Substitution analysis of a minibinder against a Nostoc DNA methyltransferase

Target, a DNA N-6-adenine-methyltransferase from an unclassified Nostoc (possibly one domain of it): MTNAQHTMNSHEHYTPTSIIEMAREVLGDIDLDPCSSETANKIVQAKKYFTKECNGLRLGWCSEDREPLSVWCNPPGSQYIKPSLPMLFWQKLLREINRCNVTHAIFLAYSPDMVRQSRKTTGTSMLAFPVCQPDDRIVFLDGDLRPKTSPPHGNLVVYIPGVIDNTEGFKRVFSQLGYVKV

Starting binder, 74 residues: MEDMFDFLMRVLDIFEENPELFEKFKKFVEENDPEDEEALLKFAKENGIDVPESVIKGGQIAEVFAYVIYLLEN

Here is the predicted structure of the unmutated complex.
Amino acid sequence: MTNAQHTMNSHEHYTPTSIIEMAREVLGDIDLDPCSSETANKIVQAKKYFTKECNGLRLGWCSEDREPLSVWCNPPGSQYIKPSLPMLFWQKLLREINRCNVTHAIFLAYSPDMVRQSRKTTGTSMLAFPVCQPDDRIVFLDGDLRPKTSPPHGNLVVYIPGVIDNTEGFKRVFSQLGYVKV
Amino acid sequence: MEDMFDFLMRVLDIFEENPELFEKFKKFVEENDPEDEEALLKFAKENGIDVPESVIKGGQIAEVFAYVIYLLEN
């Protein structure tokens, strides 16, 4: 019980509200969070969210009426799997973009290893898209939604256009956070 | 051509749609070596789960099924 609770809290990285609101400004609304939780959605407030990772990977990222959705994705950390769970969600996003199920998306790469592995495992680098490199480390929230004291290194916010391309909005909004390469 | 990701998604759908088969699979893994690629291939064939050539040649059957167990149990 204590170890499971401690492990869950120590591995949870909830995105701060300010970054979510930047994402919402770029995306218009956040229609789907495919790798979420009840706790995460208190902040993200997506119209639809999956809590089971199998559902986020296997189900379509569109509405029941097959309308395309805007996506915010902060993928789960992996326990021990190769390719890692973040790479499965990256690959799913690219597939859903190609299927025109996703209008556009923002994907959070919360470590340099995710960025490096994206090309190796999926063939498509995160750096092939507009990205924001934050000026400061993102201070994620813990399971109690309080700022964590040791922010992770090397975060990158990735914008993936689809049937909607708001690269200019992404650049304008996320330039508040750091350097944006388009 | 179906790759490892496509196969993983298809197996997840199969077991979501057939929970008795998933229970049979979990019992098989408990009773056998979960890393035994040939035994896993035999299980798949006997139960109508076609394994793509790319996954067989890549030795990725055990990896896919480990993902399946993790994803359906969590």

The site on the target comprises helical residues Glu53, Cys54, Leu57 and Arg58, a loop including Gln79 and Ile81 through Ser84, and helical residues Leu85, Leu88, Gln91, Lys92 and Arg95. The binder meets it mainly with helix 1 and helix 5. All structures and binding changes described here are computed, and none is measured. Each step makes substitutions in the incumbent, the best design up to that point, and is compared with it.

Step 1. Predicted engagement of the target by the Phe5Tyr/Glu63Met variant wanes. In the incumbent, binder Phe5 in helix 1 lies against target Leu88, Gln91, Lys92 and Arg95, while Glu63 in helix 5 touches target Pro83. The variant cannot be placed reliably, so its contacts are unknown. A hydroxyl may be awkward to accommodate among these side chains, but the effects of the two substitutions cannot be separated.

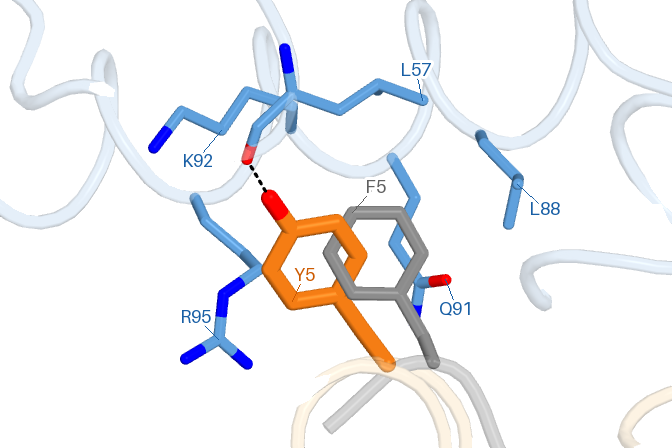
Phe5Tyr beside target Leu57, Leu88, Gln91, Lys92 and Arg95, with the old side chain in gray, the new one in orange and target residues in blue. Throughout, dashed lines are the polar contacts of just the one model drawn; the text counts only contacts that most of the models share.

Step 2. Asp3Asn/Leu12Tyr on the binder sends predicted binding sharply down relative to the incumbent. Binder Asp3, in the loop preceding helix 1, forms a salt bridge with target Arg95, and Leu12 in helix 1 rests against target Arg58. Asparagine gives up the negative charge, and tyrosine needs more room than leucine. Either could account for the loss, and no dependable pose emerges to distinguish them.

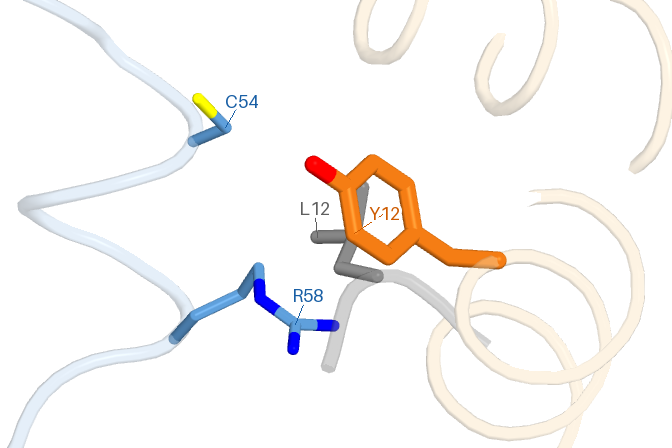
Leu12Tyr near target Cys54 and Arg58.

Step 3. Checked in silico, Leu8Ile looks like a downgrade. Binder Leu8 in helix 1 contacts target Leu88, whereas the variant's position on the target is uncertain. Isoleucine is similarly hydrophobic but branches closer to the backbone and favors helices less. Shape or helix stability therefore seems to matter here, beyond hydrophobicity alone.

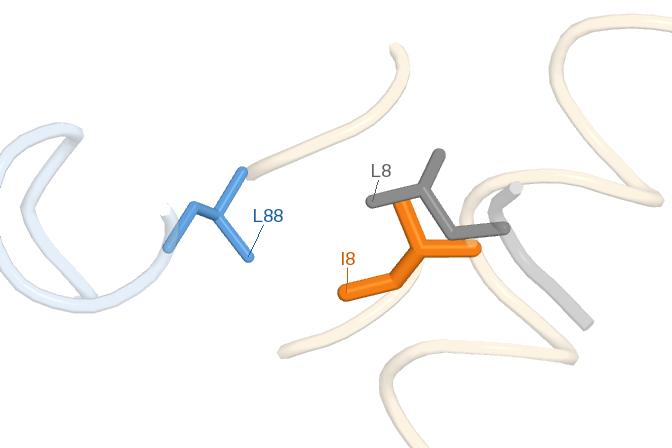
Leu8Ile next to target Leu88.

Step 4. Per the model, Met9Glu/Glu63Arg probably lowers affinity for the target. Binder Met9 in helix 1 lies across target Leu57 and Arg58. Glutamate could in principle pair with the arginine, but it would also put a charge against the leucine. Arginine at binder position 63, beside target Pro83, may be repelled by nearby Lys82. Both explanations are tentative, since the variant has no trustworthy bound structure.

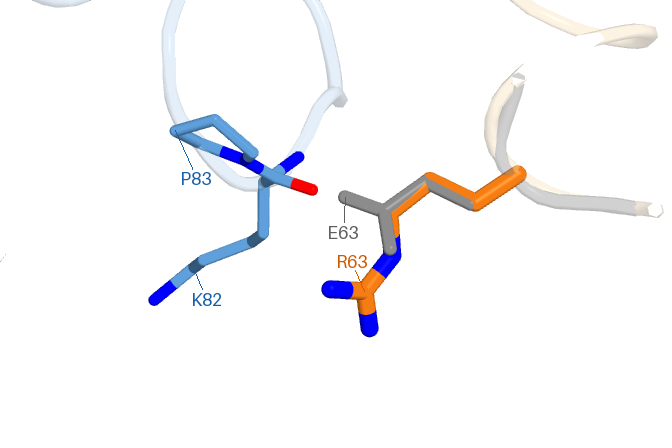
Glu63Arg near target Lys82 and Pro83, with the variant overlaid on the earlier design's pose.

Step 5. When Asp3His/Asp13Ile is applied, contact with the target should weaken greatly. The two binder aspartates form salt bridges at opposite ends of helix 1, Asp3 with target Arg95 and Asp13 with target Arg58. Neither replacement carries a negative charge, and the model finds no convincing arrangement of the complex. Lost charge pairing is a plausible cause, although the share of each bridge is unknown.

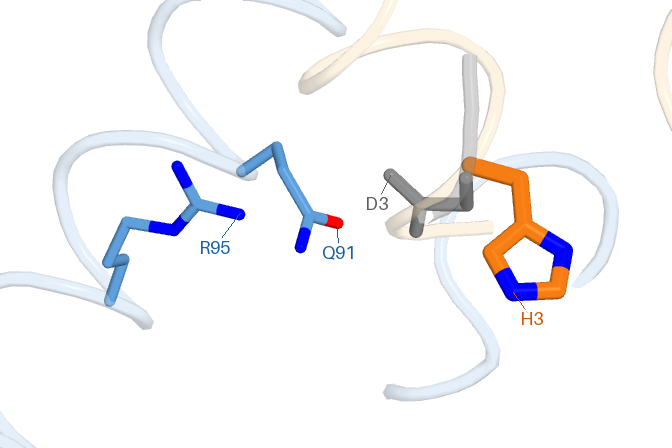
Asp3His near target Gln91 and Arg95.

Step 6. Engagement of the target by the Met4Pro/Phe5Tyr variant is predicted to decline. Binder Met4 contacts target Pro83, and Phe5 covers the patch around target Leu88. Proline shortens the side chain and constrains the backbone at the start of helix 1, while tyrosine again adds a polar group to the ring. The pose is unresolved, and either substitution may be responsible.

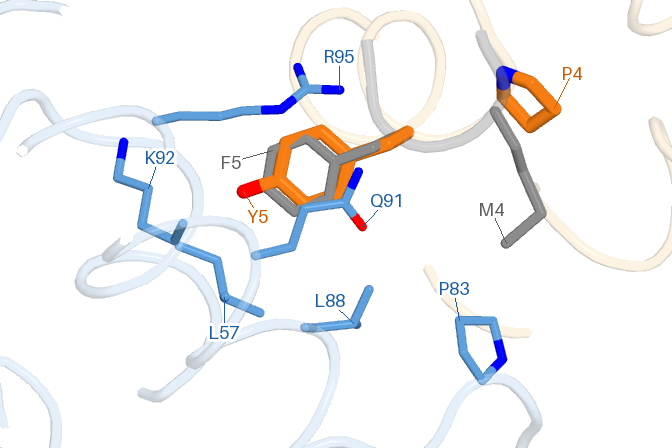
Met4Pro/Phe5Tyr with target Leu57, Pro83, Leu88, Gln91, Lys92 and Arg95.

Step 7. With Glu16Leu/Ala66Lys on the binder, computed binding goes up. Binder Glu16 in helix 1 lies against target Arg58 without a salt bridge, and Leu16 keeps that contact, perhaps better suiting the arginine's hydrocarbon stem. Position 66 in helix 5 has no consistent target contact as either alanine or lysine. Elsewhere, binder Tyr67 gains a hydrogen bond to the backbone of target Leu85, and Leu8 loses contact with Leu88. The gain cannot be assigned to either substitution alone, and both are carried into the new incumbent.

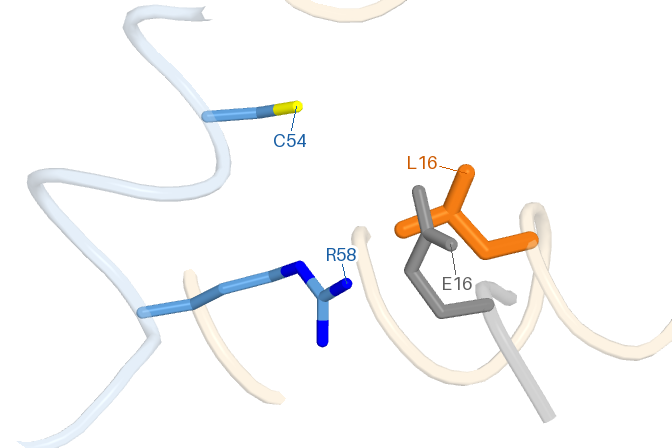
Glu16Leu near target Cys54 and Arg58.

Step 8. Evaluated in silico, Tyr70Phe looks about neutral. Binder Tyr70 in helix 5 is hydrogen bonded to target Glu53 in the starting design, but in this incumbent it simply lies against Ile81 and Leu85. Phenylalanine preserves those contacts, although binder Tyr67 loses a hydrogen bond to the backbone of target Ser84. The hydroxyl appears to add little in this background, and the incumbent stays, with Tyr70.

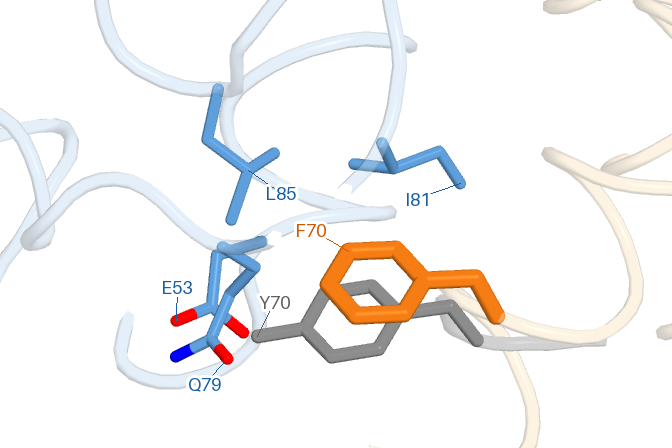
Tyr70Phe among target Glu53, Gln79, Ile81 and Leu85.

Step 9. According to the model, Phe5Tyr/Leu71Met probably lowers affinity by a large margin. Besides altering the ring at binder position 5, the pair replaces Leu71 in helix 5, which contacts target Glu53 and Leu57, with a longer, more flexible chain. No reliable pose results. Every variant containing Tyr5 so far falls behind, which casts suspicion on it, but each also carries another substitution.

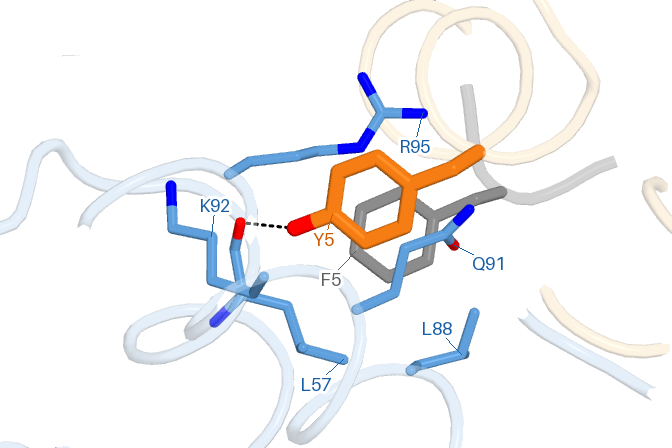
Phe5Tyr beside target Leu57, Leu88, Gln91, Lys92 and Arg95.

Step 10. When Leu71Glu is applied, predicted contact with the target weakens severely. Binder Leu71 offers a nonpolar surface to target Glu53 and Leu57. In that location a glutamate would face a like charge and a hydrophobic side chain. The variant cannot be positioned with confidence, but this single substitution suggests that the spot tolerates a carboxylate poorly.

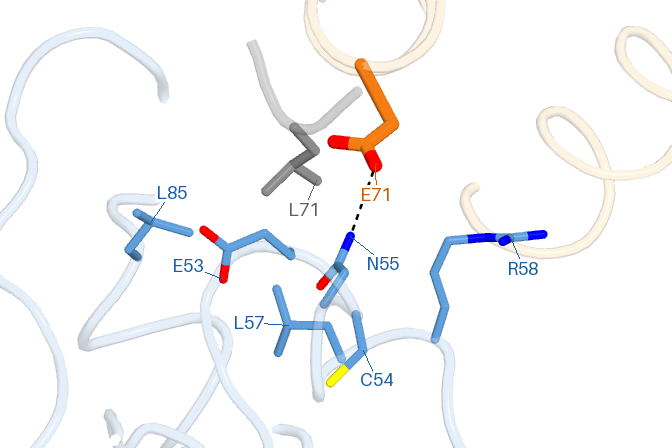
Leu71Glu among target Glu53, Cys54, Asn55, Leu57, Arg58 and Leu85.

Step 11. Modelled engagement of the target by the Tyr67Met variant intensifies greatly. Binder Tyr67 in helix 5 contacts target Ile81, Pro83 and Leu88 and hydrogen bonds to the backbone of Pro83, Ser84 and Leu85. Methionine forfeits those bonds, keeps the nonpolar contacts and adds one with Leu85, while binder Leu8 regains Leu88. A flexible hydrophobic chain apparently fits this recess better than a rigid ring whose hydroxyl must shed water to enter. The variant becomes the incumbent.

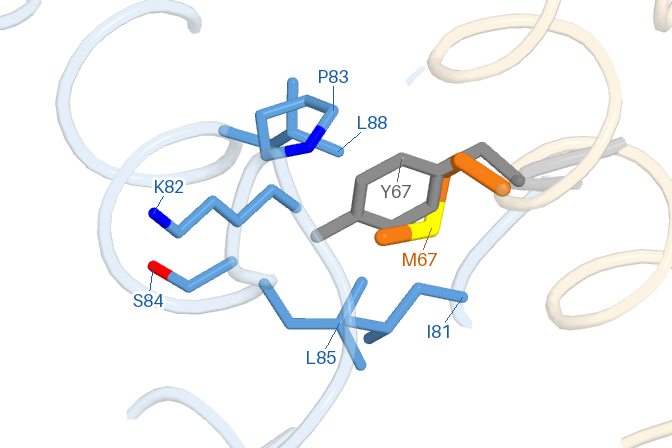
Tyr67Met with target Ile81, Lys82, Pro83, Ser84, Leu85 and Leu88.

Step 12. Glu63Gly on the binder raises predicted binding over the incumbent. Binder Glu63 lies against target Lys82 and Pro83, whereas glycine only grazes these residues and Ile81. Binder Tyr70 also picks up a contact with target Gln79. Removing the side chain may let helix 5 settle more comfortably against the loop, a reading compatible with the earlier losses of pairs containing Met63 or Arg63. Gly63 is carried forward.

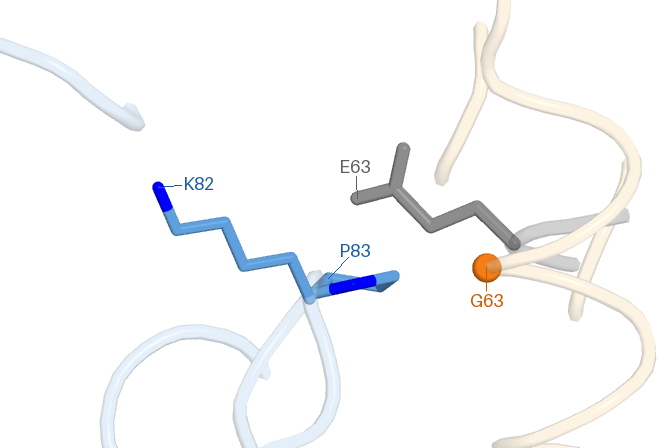
Glu63Gly next to target Lys82 and Pro83.

Step 13. Tested in silico, Leu71Val looks like a setback. In the current incumbent, binder Leu71 reaches target Glu53, Cys54, Leu57 and Leu85. Valine retains Glu53 and Cys54 but loses both leucines. It is probably too short to reach the hydrophobic part of the pocket, so nonpolar character alone does not seem sufficient.

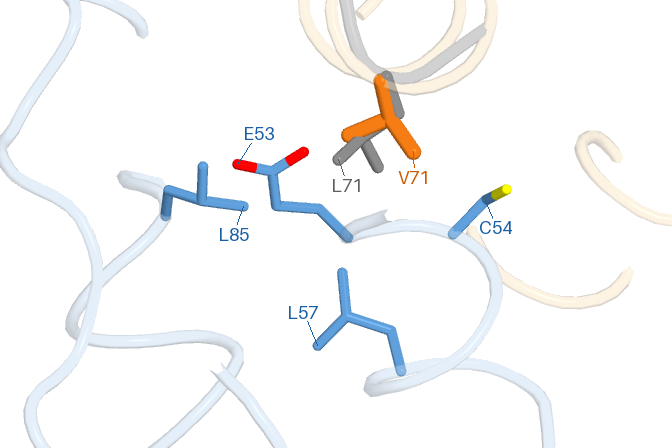
Leu71Val among target Glu53, Cys54, Leu57 and Leu85.

Step 14. Per the model, Leu71Trp probably reduces affinity substantially. Tryptophan keeps target Glu53, Cys54 and Leu57 and adds a hydrogen bond to Glu53, but it loses Leu85 and the binder shifts. New hydrogen bonds join binder Asp3 to target Gln91 and binder Gln60 to the backbone of Lys82, and Phe5 reaches Leu57. However, binder Leu8 and Met67 both leave target Leu88, and Met67 also leaves Ser84. The ring appears too bulky, displacing close packing that the new bonds do not compensate for.

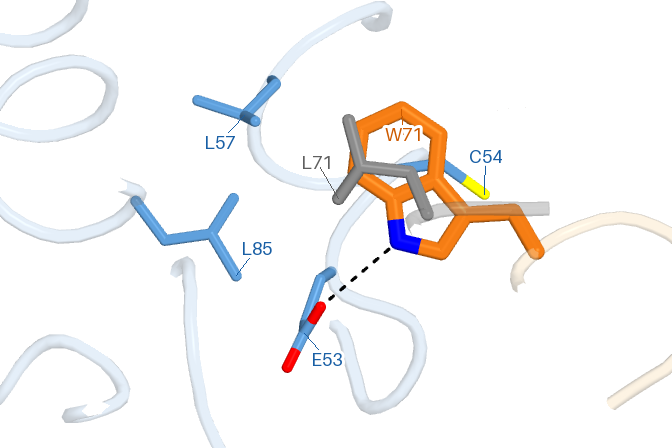
Leu71Trp among target Glu53, Cys54, Leu57 and Leu85.

Step 15. When Phe5His/Gly63Leu is applied, binding is expected to weaken greatly. Histidine offers a smaller, more polar ring to the target surface formed by Leu88, Gln91, Lys92 and Arg95. Leucine restores bulk where binder Gly63 skims the loop from Ile81 to Pro83. Both could be unfavorable in light of earlier steps, but the bound arrangement is uncertain and neither is isolated.

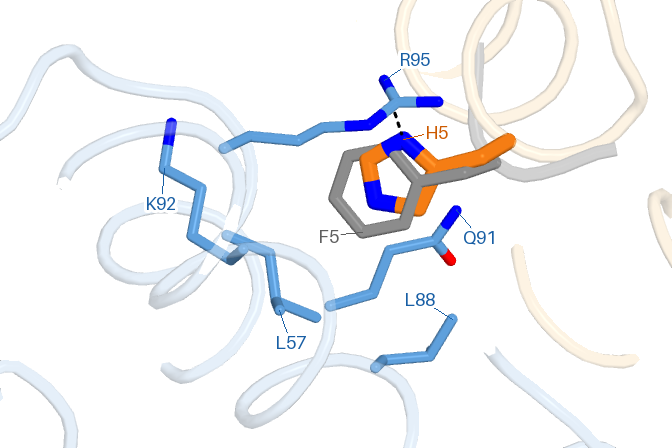
Phe5His beside target Leu57, Leu88, Gln91, Lys92 and Arg95.

Step 16. Computed engagement of the target by the Leu16Glu/Glu73Asp variant diminishes. The restored binder Glu16 now forms a salt bridge with target Arg58, replacing the leucine's nonpolar contact. Position 73 in helix 5 makes no persistent target contact before or after. Binder Tyr70 loses target Gln79, and Leu71 loses Leu85. The result agrees with a preference for Leu16, although aspartate, a poorer helix former, could instead be disturbing the end of helix 5.

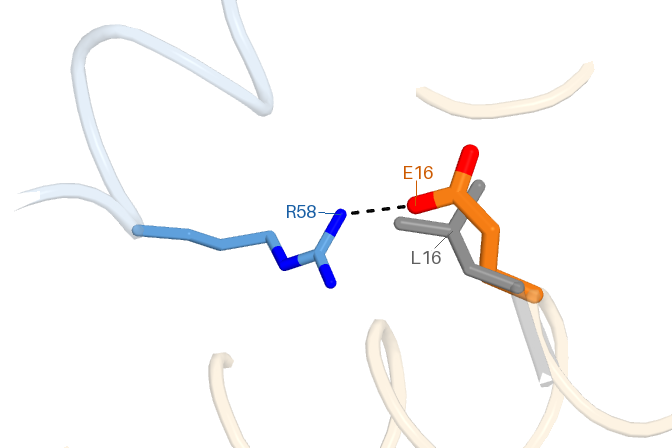
Leu16Glu next to target Arg58.

Step 17. Tyr70Phe on the binder now brings predicted binding down. Binder Tyr70 contacts target Gln79 and Leu85, while phenylalanine contacts Ser78, Tyr80 and Leu85 in a shifted pose. Binder Asp3 gains a hydrogen bond to target Gln91, Met4 reaches Ile81 and Phe5 reaches Leu57. As in step 14, Leu8 and Met67 leave target Leu88, and Met67 leaves Ser84. Since the same substitution is neutral in step 8, the hydroxyl's value seems to depend on the background, which now includes Met67 and Gly63.

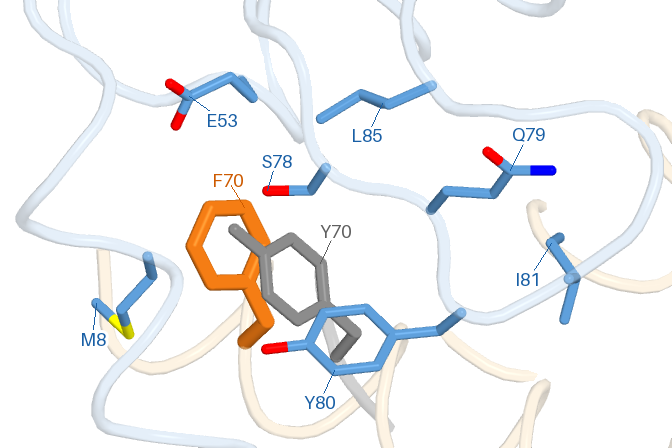
Tyr70Phe with target Glu53, Ser78, Gln79, Tyr80, Ile81 and Leu85.

Step 18. Checked in silico, Asp6His looks like a major downgrade. The salt bridge from binder Asp6 in helix 1 to target Arg95 becomes a hydrogen bond, and binder Asp3 loses its own bridge to that arginine. Binder Met1 gains contacts with target Leu88, Gln91 and Thr121, without rescuing the variant. The two aspartates appear to hold Arg95 together, with the charge at position 6 helping to maintain both pairings.

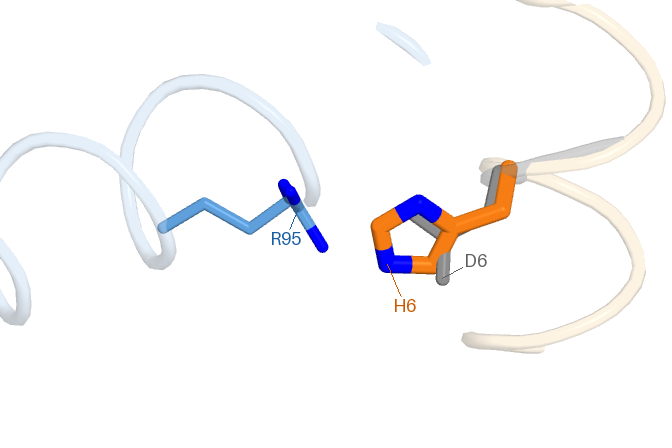
Asp6His next to target Arg95.

The best design overall is the step 12 variant, carrying Glu16Leu/Glu63Gly/Ala66Lys/Tyr67Met. It is predicted to bind far better than the starting design, with a confidently modelled interface.

Final binder: MEDMFDFLMRVLDIFLENPELFEKFKKFVEENDPEDEEALLKFAKENGIDVPESVIKGGQIAGVFKMVIYLLEN

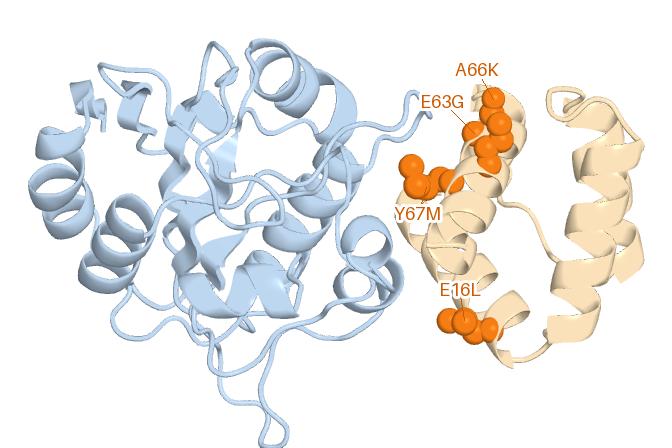
The whole final complex, with the target in pale blue, the binder in pale orange and the side chains that differ from the start as orange spheres.

For this target, the predictions favor a closely fitted hydrophobic center flanked by acidic residues. On binder helix 5, they favor flexible, nonpolar Met67 against target Ile81, Ser84, Leu85 and Leu88, and Leu71 reaching target Leu57 and Leu85, where smaller, bulkier and acidic replacements all fare worse. Glycine is preferred over glutamate at binder position 63 beside the target loop, and Tyr70 over phenylalanine in the final background.

On and just before binder helix 1, the predictions favor Leu8 against target Leu88 and the negative charge of Asp6 at target Arg95. Evidence from paired substitutions, which is less direct, supports keeping Phe5 and Met9 on nonpolar surfaces, Asp3 at Arg95, and Asp13 with Leu12 and Leu16 around target Arg58. The changes to avoid are those that remove the aspartates facing these arginines, put charge into the hydrophobic center, or pull the binder off target Leu85 and Leu88, even when they add a hydrogen bond or salt bridge.